Target, a peptidase A2 domain-containing protein from Pleurotus: MSATRDPNKECIVAAPTQSLRIIRPIFNNRYEVECILDTGSQIIAMRRDVFDNLGLLIDIDKFITMESANLSSNQTIGLAHNVKMSLGPVDLYVQAQIVNDAPYEVLLGRPFFCLTSAVTRNYPDGRQDLTIHDPNSSRRFLIPTFKRVHRSREPKEHF

Starting design, a 65-residue minibinder: MRKLSDKEFEQVEQAVSEVVEEYKNDPEGLDAKIQFLQEELRETTDPSEALILKDLIYFLQNAQQ

A model of the two together, with the target as the first chain:
Amino acid sequence: MSATRDPNKECIVAAPTQSLRIIRPIFNNRYEVECILDTGSQIIAMRRDVFDNLGLLIDIDKFITMESANLSSNQTIGLAHNVKMSLGPVDLYVQAQIVNDAPYEVLLGRPFFCLTSAVTRNYPDGRQDLTIHDPNSSRRFLIPTFKRVHRSREPKEHF
Amino acid sequence: MRKLSDKEFEQVEQAVSEVVEEYKNDPEGLDAKIQFLQEELRETTDPSEALILKDLIYFLQNAQQ
């Protein structure tokens, strides 16, 4: 899309922010979990409390060390192998790093997008559609995405 | 994270069966039904209703294939 300059025309501009989108797969055939779609992540991450509630096994020898922009380093707790997540009839098995104190339940990074040969379509209003392929068949699915859910807002005077 | 109830699971199964039977010889009608359900899902705010619609859509897409 090329920009054109016309002093009598309005131009369309980007919003200053746009939230990441989520999907809500079923984990272990029992729990609907909010999962952030993040193509900028090299891993799939799961918050400790979600892992605990799912009753998963963990390989503590398979932790990784992550560094943040604030120059601190953080270790994951370990790797949960072959975590089952379902989108209707599609069963997907992912490797999840278990983390403390994440601001999300599950983060789906590049391993998810690669597993499903995913394509995303973004719309001007901030909606996103996700097309995935079942890695174990020739079937394709259009997965609608949602806004992240906020629990509550702290008062402005709380700093 | 939300634990699924047996009622929600049963509602999805029943809804899938009803739509599949209704449209079993009408593939164009099924496609239009799926598009309608996708629009309904975009406007739904109730978590239980959203779950039922979401999974119904997924299973109907599977039935088309």

The site was built mostly from target strands and loops. The binder's N-terminal loop ran along target R30 to V33, pairing backbone with backbone. Its helix 3 lay across target L87, G88 and P89 and the strand from R140 to P144, while helix 2 reached target P144 and F146. Around these largely nonpolar surfaces stood charged target residues, including R30, E32, R127 and R139.

All structures and effects described here are predictions from a structural model, plausible but untested by experiment. Each step was compared with the baseline, the best design up to that point.

## Step 1: N62->K

The replacement N62->K, in binder helix 3, was predicted to bind far worse than the start. The asparagine had rested against target P89, R139 and F141 and hydrogen-bonded to R139. The variant could not be placed reliably, but a longer, positive side chain is probably a poor neighbour for that arginine.

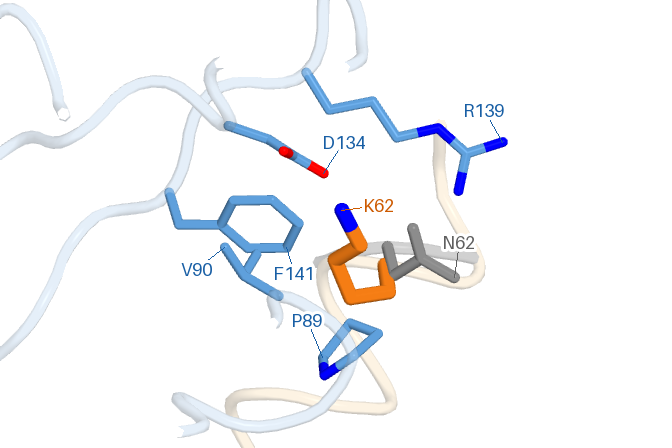
N62->K overlaid on the baseline pose near target P89, R139 and F141, with the old side chain gray, the new one orange and target residues blue. Dashes in these pictures mark polar contacts in a single prediction; the text goes by what most predictions agree on, which may be fewer bonds.

## Step 2: K54->Y

K54->Y, also in helix 3, gave a large predicted loss. The lysine had lain against target R24, hydrogen-bonded to its backbone and formed a salt bridge with target E32. No dependable binding mode emerged with tyrosine, so the cost of losing the charge could not be separated from that of adding a bulky ring.

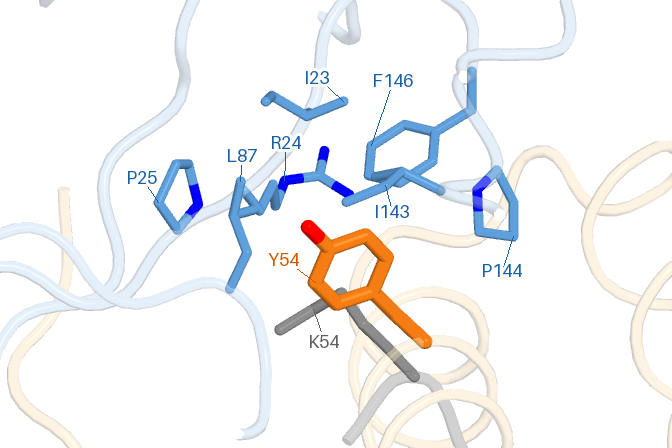
K54->Y with target R24, P25, L87 and I143.

## Step 3: F59->L

With F59->L in helix 3, the design was expected to be a much weaker binder. The phenyl ring had covered target G88 and P89, where exposed backbone and a proline ring suit a flat aromatic face. Leucine presumably covered them less well, although its position was uncertain.

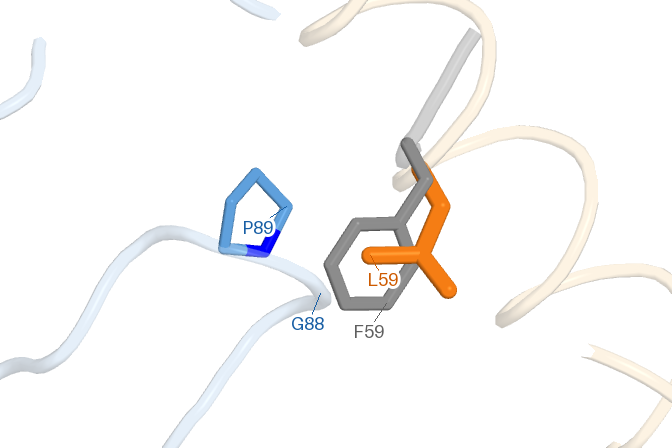
F59->L on the baseline pose, beside target G88 and P89.

## Step 4: R2->F

In the binder's N-terminal loop, R2->F was predicted to be strongly deleterious. Arginine had held target E32 through both a backbone hydrogen bond and a salt bridge. Phenylalanine could in principle keep the first but has no charge for the second, which may be why the variant found no clear seat.

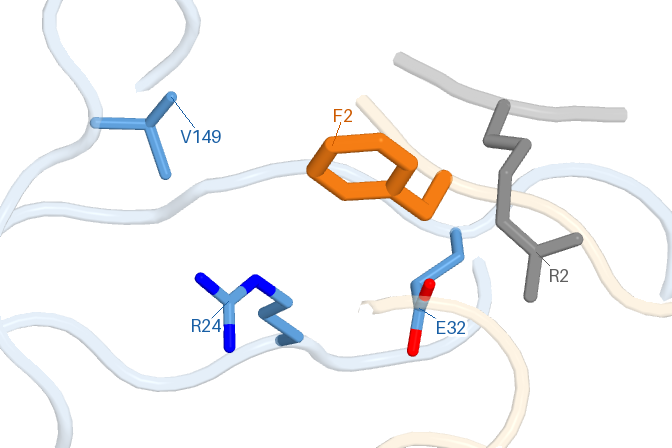
R2->F on the baseline pose, with target R24, E32 and V149.

## Step 5: L41->R

A large predicted loss followed L41->R in helix 2. Leucine had made hydrophobic contact with target P144 and F146. The new complex was poorly defined, and the likely trouble was a charged group brought onto a nonpolar patch.

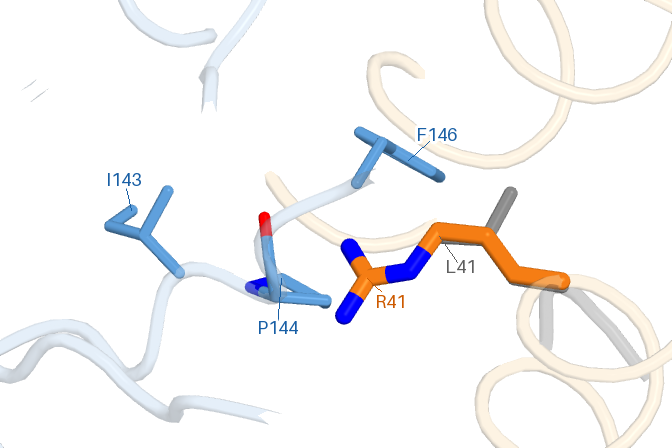
L41->R on the baseline pose, facing target I143, P144 and F146.

## Step 6: K3->L

K3->L, in the N-terminal loop, was predicted to bind much worse. The lysine had leaned on target R30 and Y31 despite sharing the charge of R30. Removing that repulsion might have looked helpful, yet the variant had no trustworthy placement, and the old contacts do not explain why.

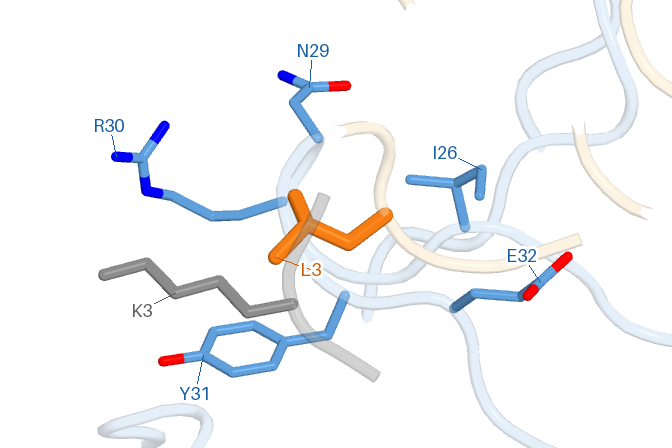
K3->L on the baseline pose, near target R30 and Y31.

## Step 7: R42->V

The helix 2 replacement R42->V was expected to make a far weaker binder. The arginine had sat close to target R127, another pairing of like charges. Valine removed the charge but left the docking unresolved. The contacts offer no reason, though valine's low helix propensity may have contributed.

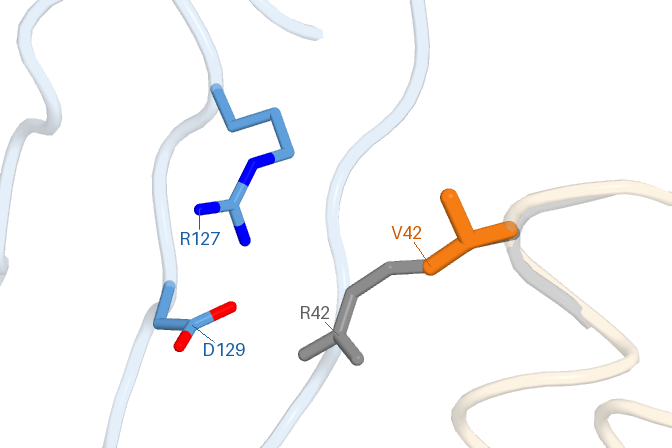
R42->V on the baseline pose, with target R127 and D129.

## Step 8: Q61->E

Q61->E, in helix 3, was predicted to be highly deleterious. Glutamine had touched target F141 and L142 and hydrogen-bonded to the L142 backbone. Glutamate has nearly the same shape, but its charged side chain cannot donate a hydrogen bond. That is a plausible cause, with no reliable structure to check it against.

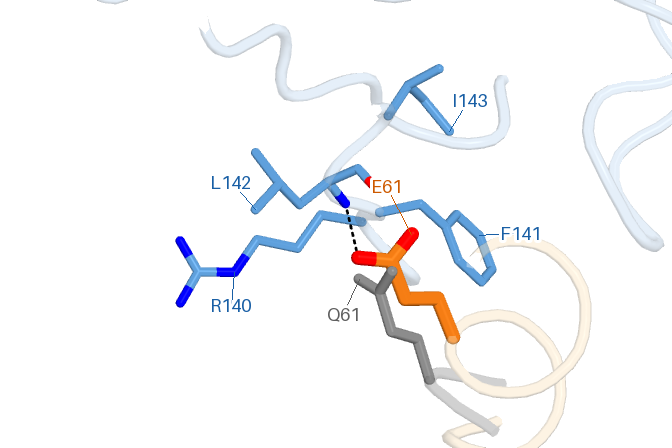
Q61->E beside the target strand from R140 to I143.

## Step 9: R2->Q

Back in the N-terminal loop, R2->Q brought a large predicted loss. Glutamine is polar but neutral, so it could not reproduce the salt bridge to target E32. The binder's placement became uncertain, suggesting that polarity alone was insufficient.

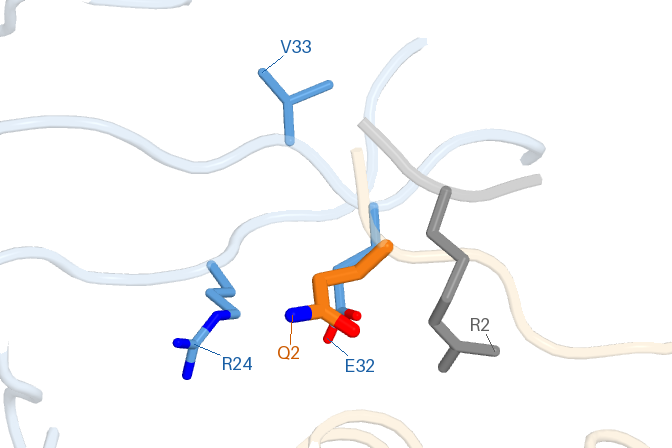
R2->Q on the baseline pose, near target R24, E32 and V33.

## Step 10: F59->I

The F59->I variant was predicted to bind far worse. Like leucine at this helix 3 position, isoleucine yielded no convincing complex. Together the two suggest that target G88 and P89 favored the breadth of a ring over a smaller aliphatic group.

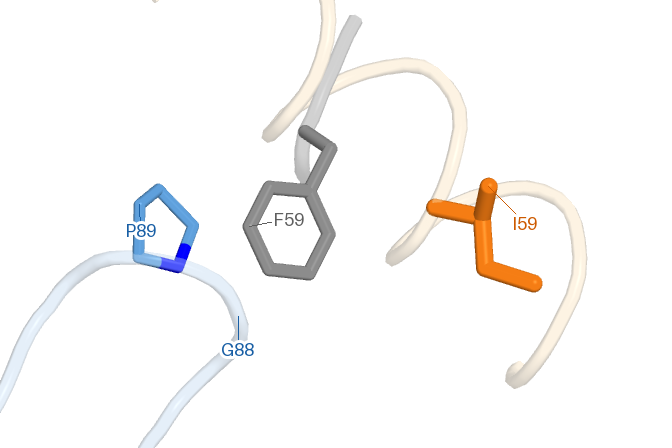
F59->I on the baseline pose, over target G88 and P89.

## Step 11: Q65->K

At the binder's C-terminus, Q65->K was predicted to be strongly deleterious. Glutamine had lain along target R139 and hydrogen-bonded to the backbone of target R140. The new contacts could not be established, but a positive charge beside two arginines was probably unwelcome.

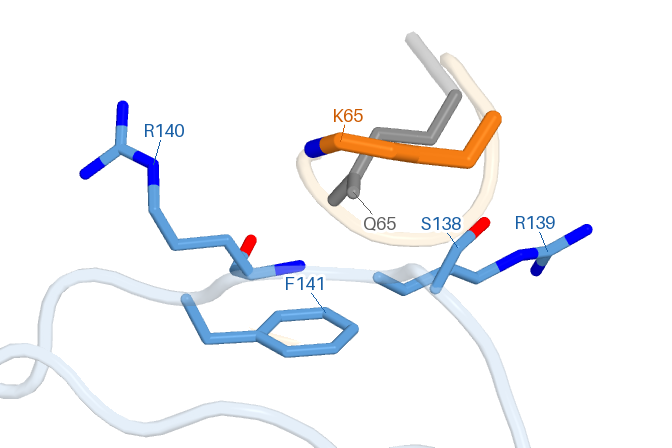
Q65->K on the baseline pose, alongside target S138 to F141.

## Step 12: R2->K

The conservative replacement R2->K was expected to give a much weaker binder. The N-terminal loop kept its charge, yet no well-defined complex formed. Pairing with target E32 may depend on arginine's longer reach and its forked guanidinium group.

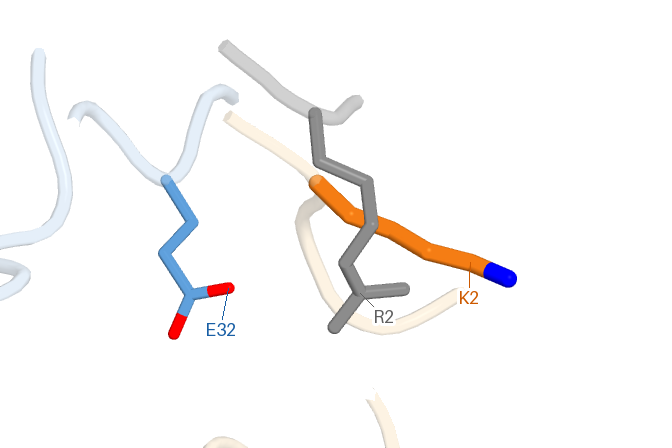
R2->K on the baseline pose, opposite target E32.

## Step 13: L41->Y

L41->Y, in helix 2, was predicted to bind better and became the baseline. Tyrosine kept leucine's contacts with target P144 and F146 and added target I143. Binder Q38 and R42 also came against target P144, and binder Y58 reached target F141. An aromatic ring probably suited this proline and phenylalanine surface, extending the packing without the charge that arginine had brought.

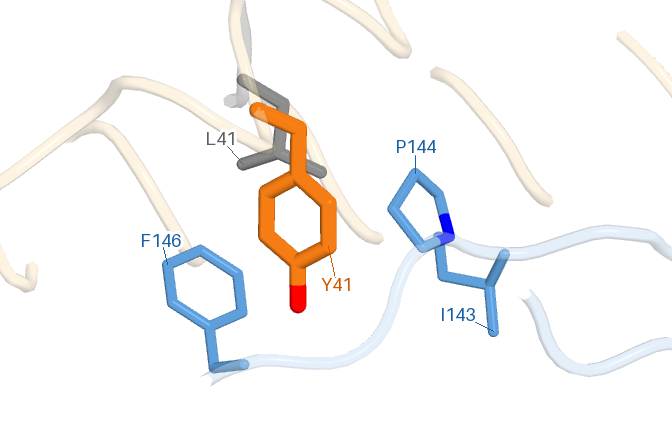
L41->Y with target I143, P144 and F146.

## Step 14: N62->Q

Added to the Y41 baseline, N62->Q produced a large predicted loss. In helix 3, asparagine had contacted target P89 and F141 and hydrogen-bonded to target R139. Glutamine carries the same amide one methylene farther out, and the variant could not be docked with confidence. Taken with the lysine result, this suggests that length mattered here.

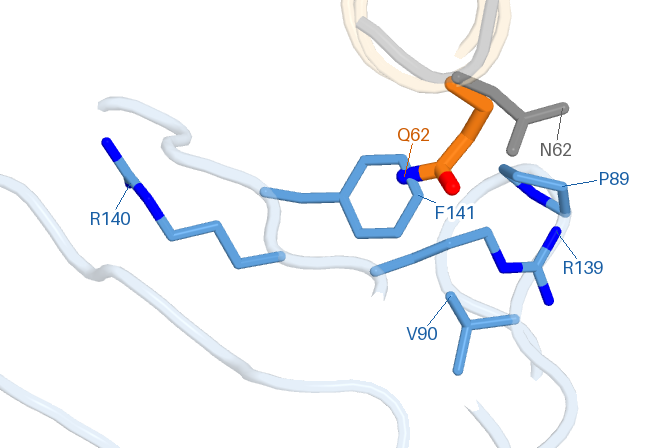
N62->Q on the baseline pose, among target P89, R139 and F141.

## Step 15: M1->L

M1->L, at the binder's N-terminus, was predicted to bind much worse. Methionine had nestled among target Y31, V33, V50, N53 and L54, with its backbone hydrogen-bonded to target E105. The leucine variant's position was unclear; a shorter, branched side chain may not fit where flexible methionine did.

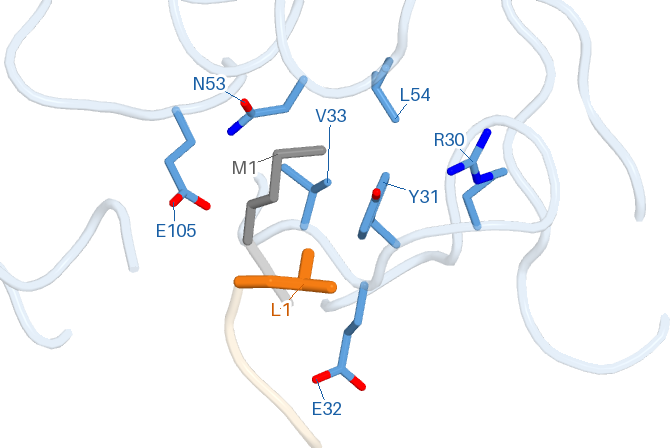
M1->L with target Y31, V33, N53, L54 and E105.

## Step 16: R42->L

R42->L, in helix 2, was predicted to be deleterious. In this baseline the arginine, though still near target R127, formed a salt bridge with target D129 and touched target P144. Leucine made no consistent contact.

Binder Q38 and Y41 also lost target P144, and binder R2 lost its salt bridge to target E32. New packing of binder L4 against target Y31 and E32, and of binder L51 against E32, apparently did not compensate. Arginine may have helped position helix 2, which would also fit the valine result.

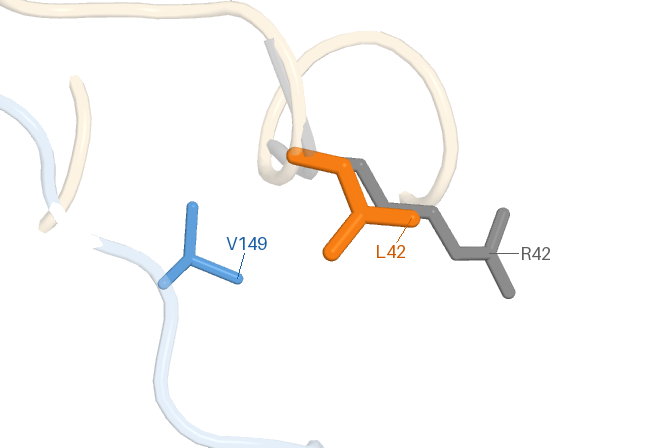
R42->L with the earlier binder laid onto the new pose, showing target V149.

## Step 17: Y58->M

Y58->M, in helix 3, gave a predicted gain and was carried forward with Y41. Methionine touched the same target residues as tyrosine had: L87, G88, F141 and I143. Elsewhere, binder A50 met target F146, binder L51 met target I26, and binder N62 settled against target R139, while binder K54 lost its salt bridge to target E32. A slimmer, flexible side chain may have let the helix sit more snugly on this hydrophobic surface.

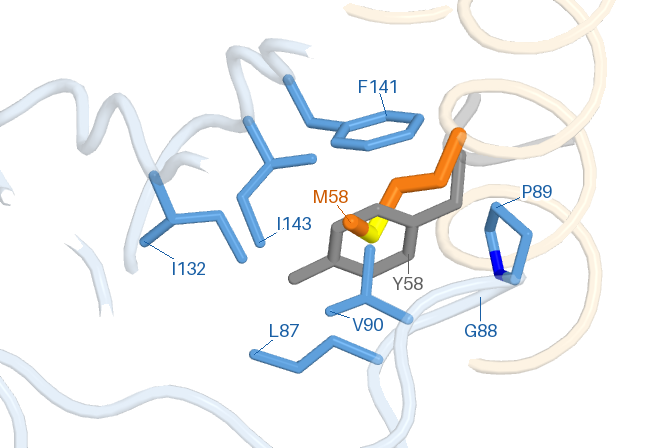
Y58->M among target L87, G88, F141 and I143.

## Step 18: L4->V

In the N-terminal loop, L4->V was predicted to be beneficial, and it joined Y41 and M58 in the baseline. Valine preserved the packing against target I26 and R30 and the backbone hydrogen bond with R30, and it added contact with target E32. Beta-branched residues favor an extended backbone, which may have suited this strand-like pairing.

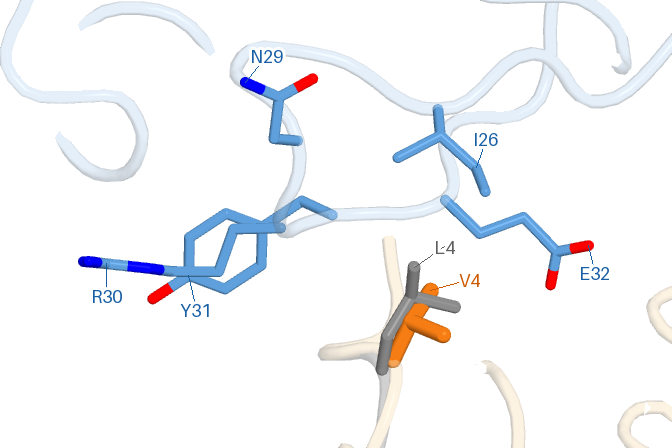
L4->V beside target I26, R30 and E32.

## Step 19: R2->K

Repeated on this baseline, R2->K was predicted to bind far worse. This time the contacts could be read: lysine kept the backbone hydrogen bond with target E32 but lost the salt bridge. Binder L51 also left target I26, while binder K54 gained a hydrogen bond to the backbone of target R24. This supports the inference that arginine's geometry mattered as well as its charge.

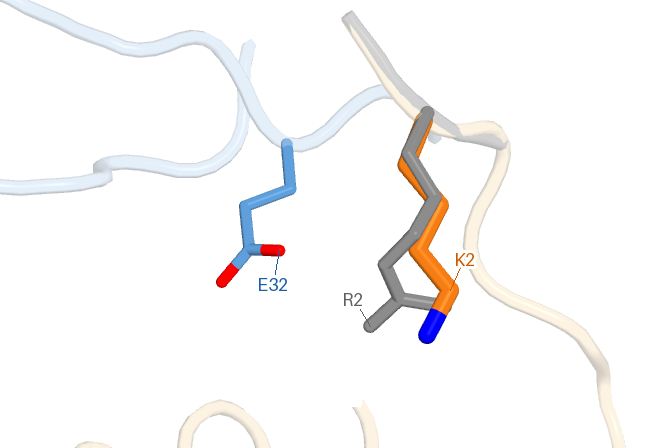
R2->K with target E32.

## What the target wants

The best design combined L4->V, L41->Y and Y58->M. It had a confidently modelled interface and was expected to be a far stronger binder than the start.

Its sequence was: MRKVSDKEFEQVEQAVSEVVEEYKNDPEGLDAKIQFLQEEYRETTDPSEALILKDLIMFLQNAQQ

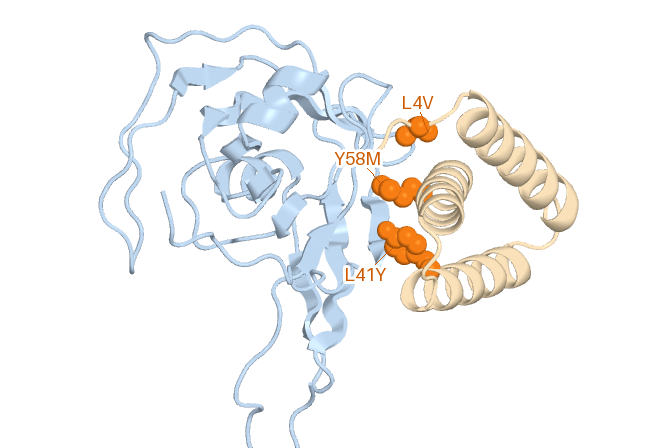
The whole final complex, with the target pale blue, the binder pale orange and side chains that differ from the start as orange spheres.

Along target R30 to V33, the predictions favor a binder N-terminus that pairs with the backbone. They prefer methionine at position 1 for the mostly hydrophobic pocket, arginine at 2 for target E32, lysine over leucine at 3, and compact valine at 4. In helix 2 they favor aromatic tyrosine at 41, against target P144 and F146, and arginine at 42, within reach of target D129.

In helix 3, the preferred side chains are lysine over tyrosine at 54, flexible methionine at 58 against target L87, F141 and I143, and phenylalanine at 59 over target G88 and P89. The binder's neutral amides Q61, N62 and Q65 supply hydrogen bonds along target R139 to L142.

The predictions argue against charging those amides or position 41, lengthening binder N62, or trading the ring of binder F59 for a branched aliphatic group. They also caution against assuming that a conservative replacement is safe, or that a residue should go merely because it sits near a like charge.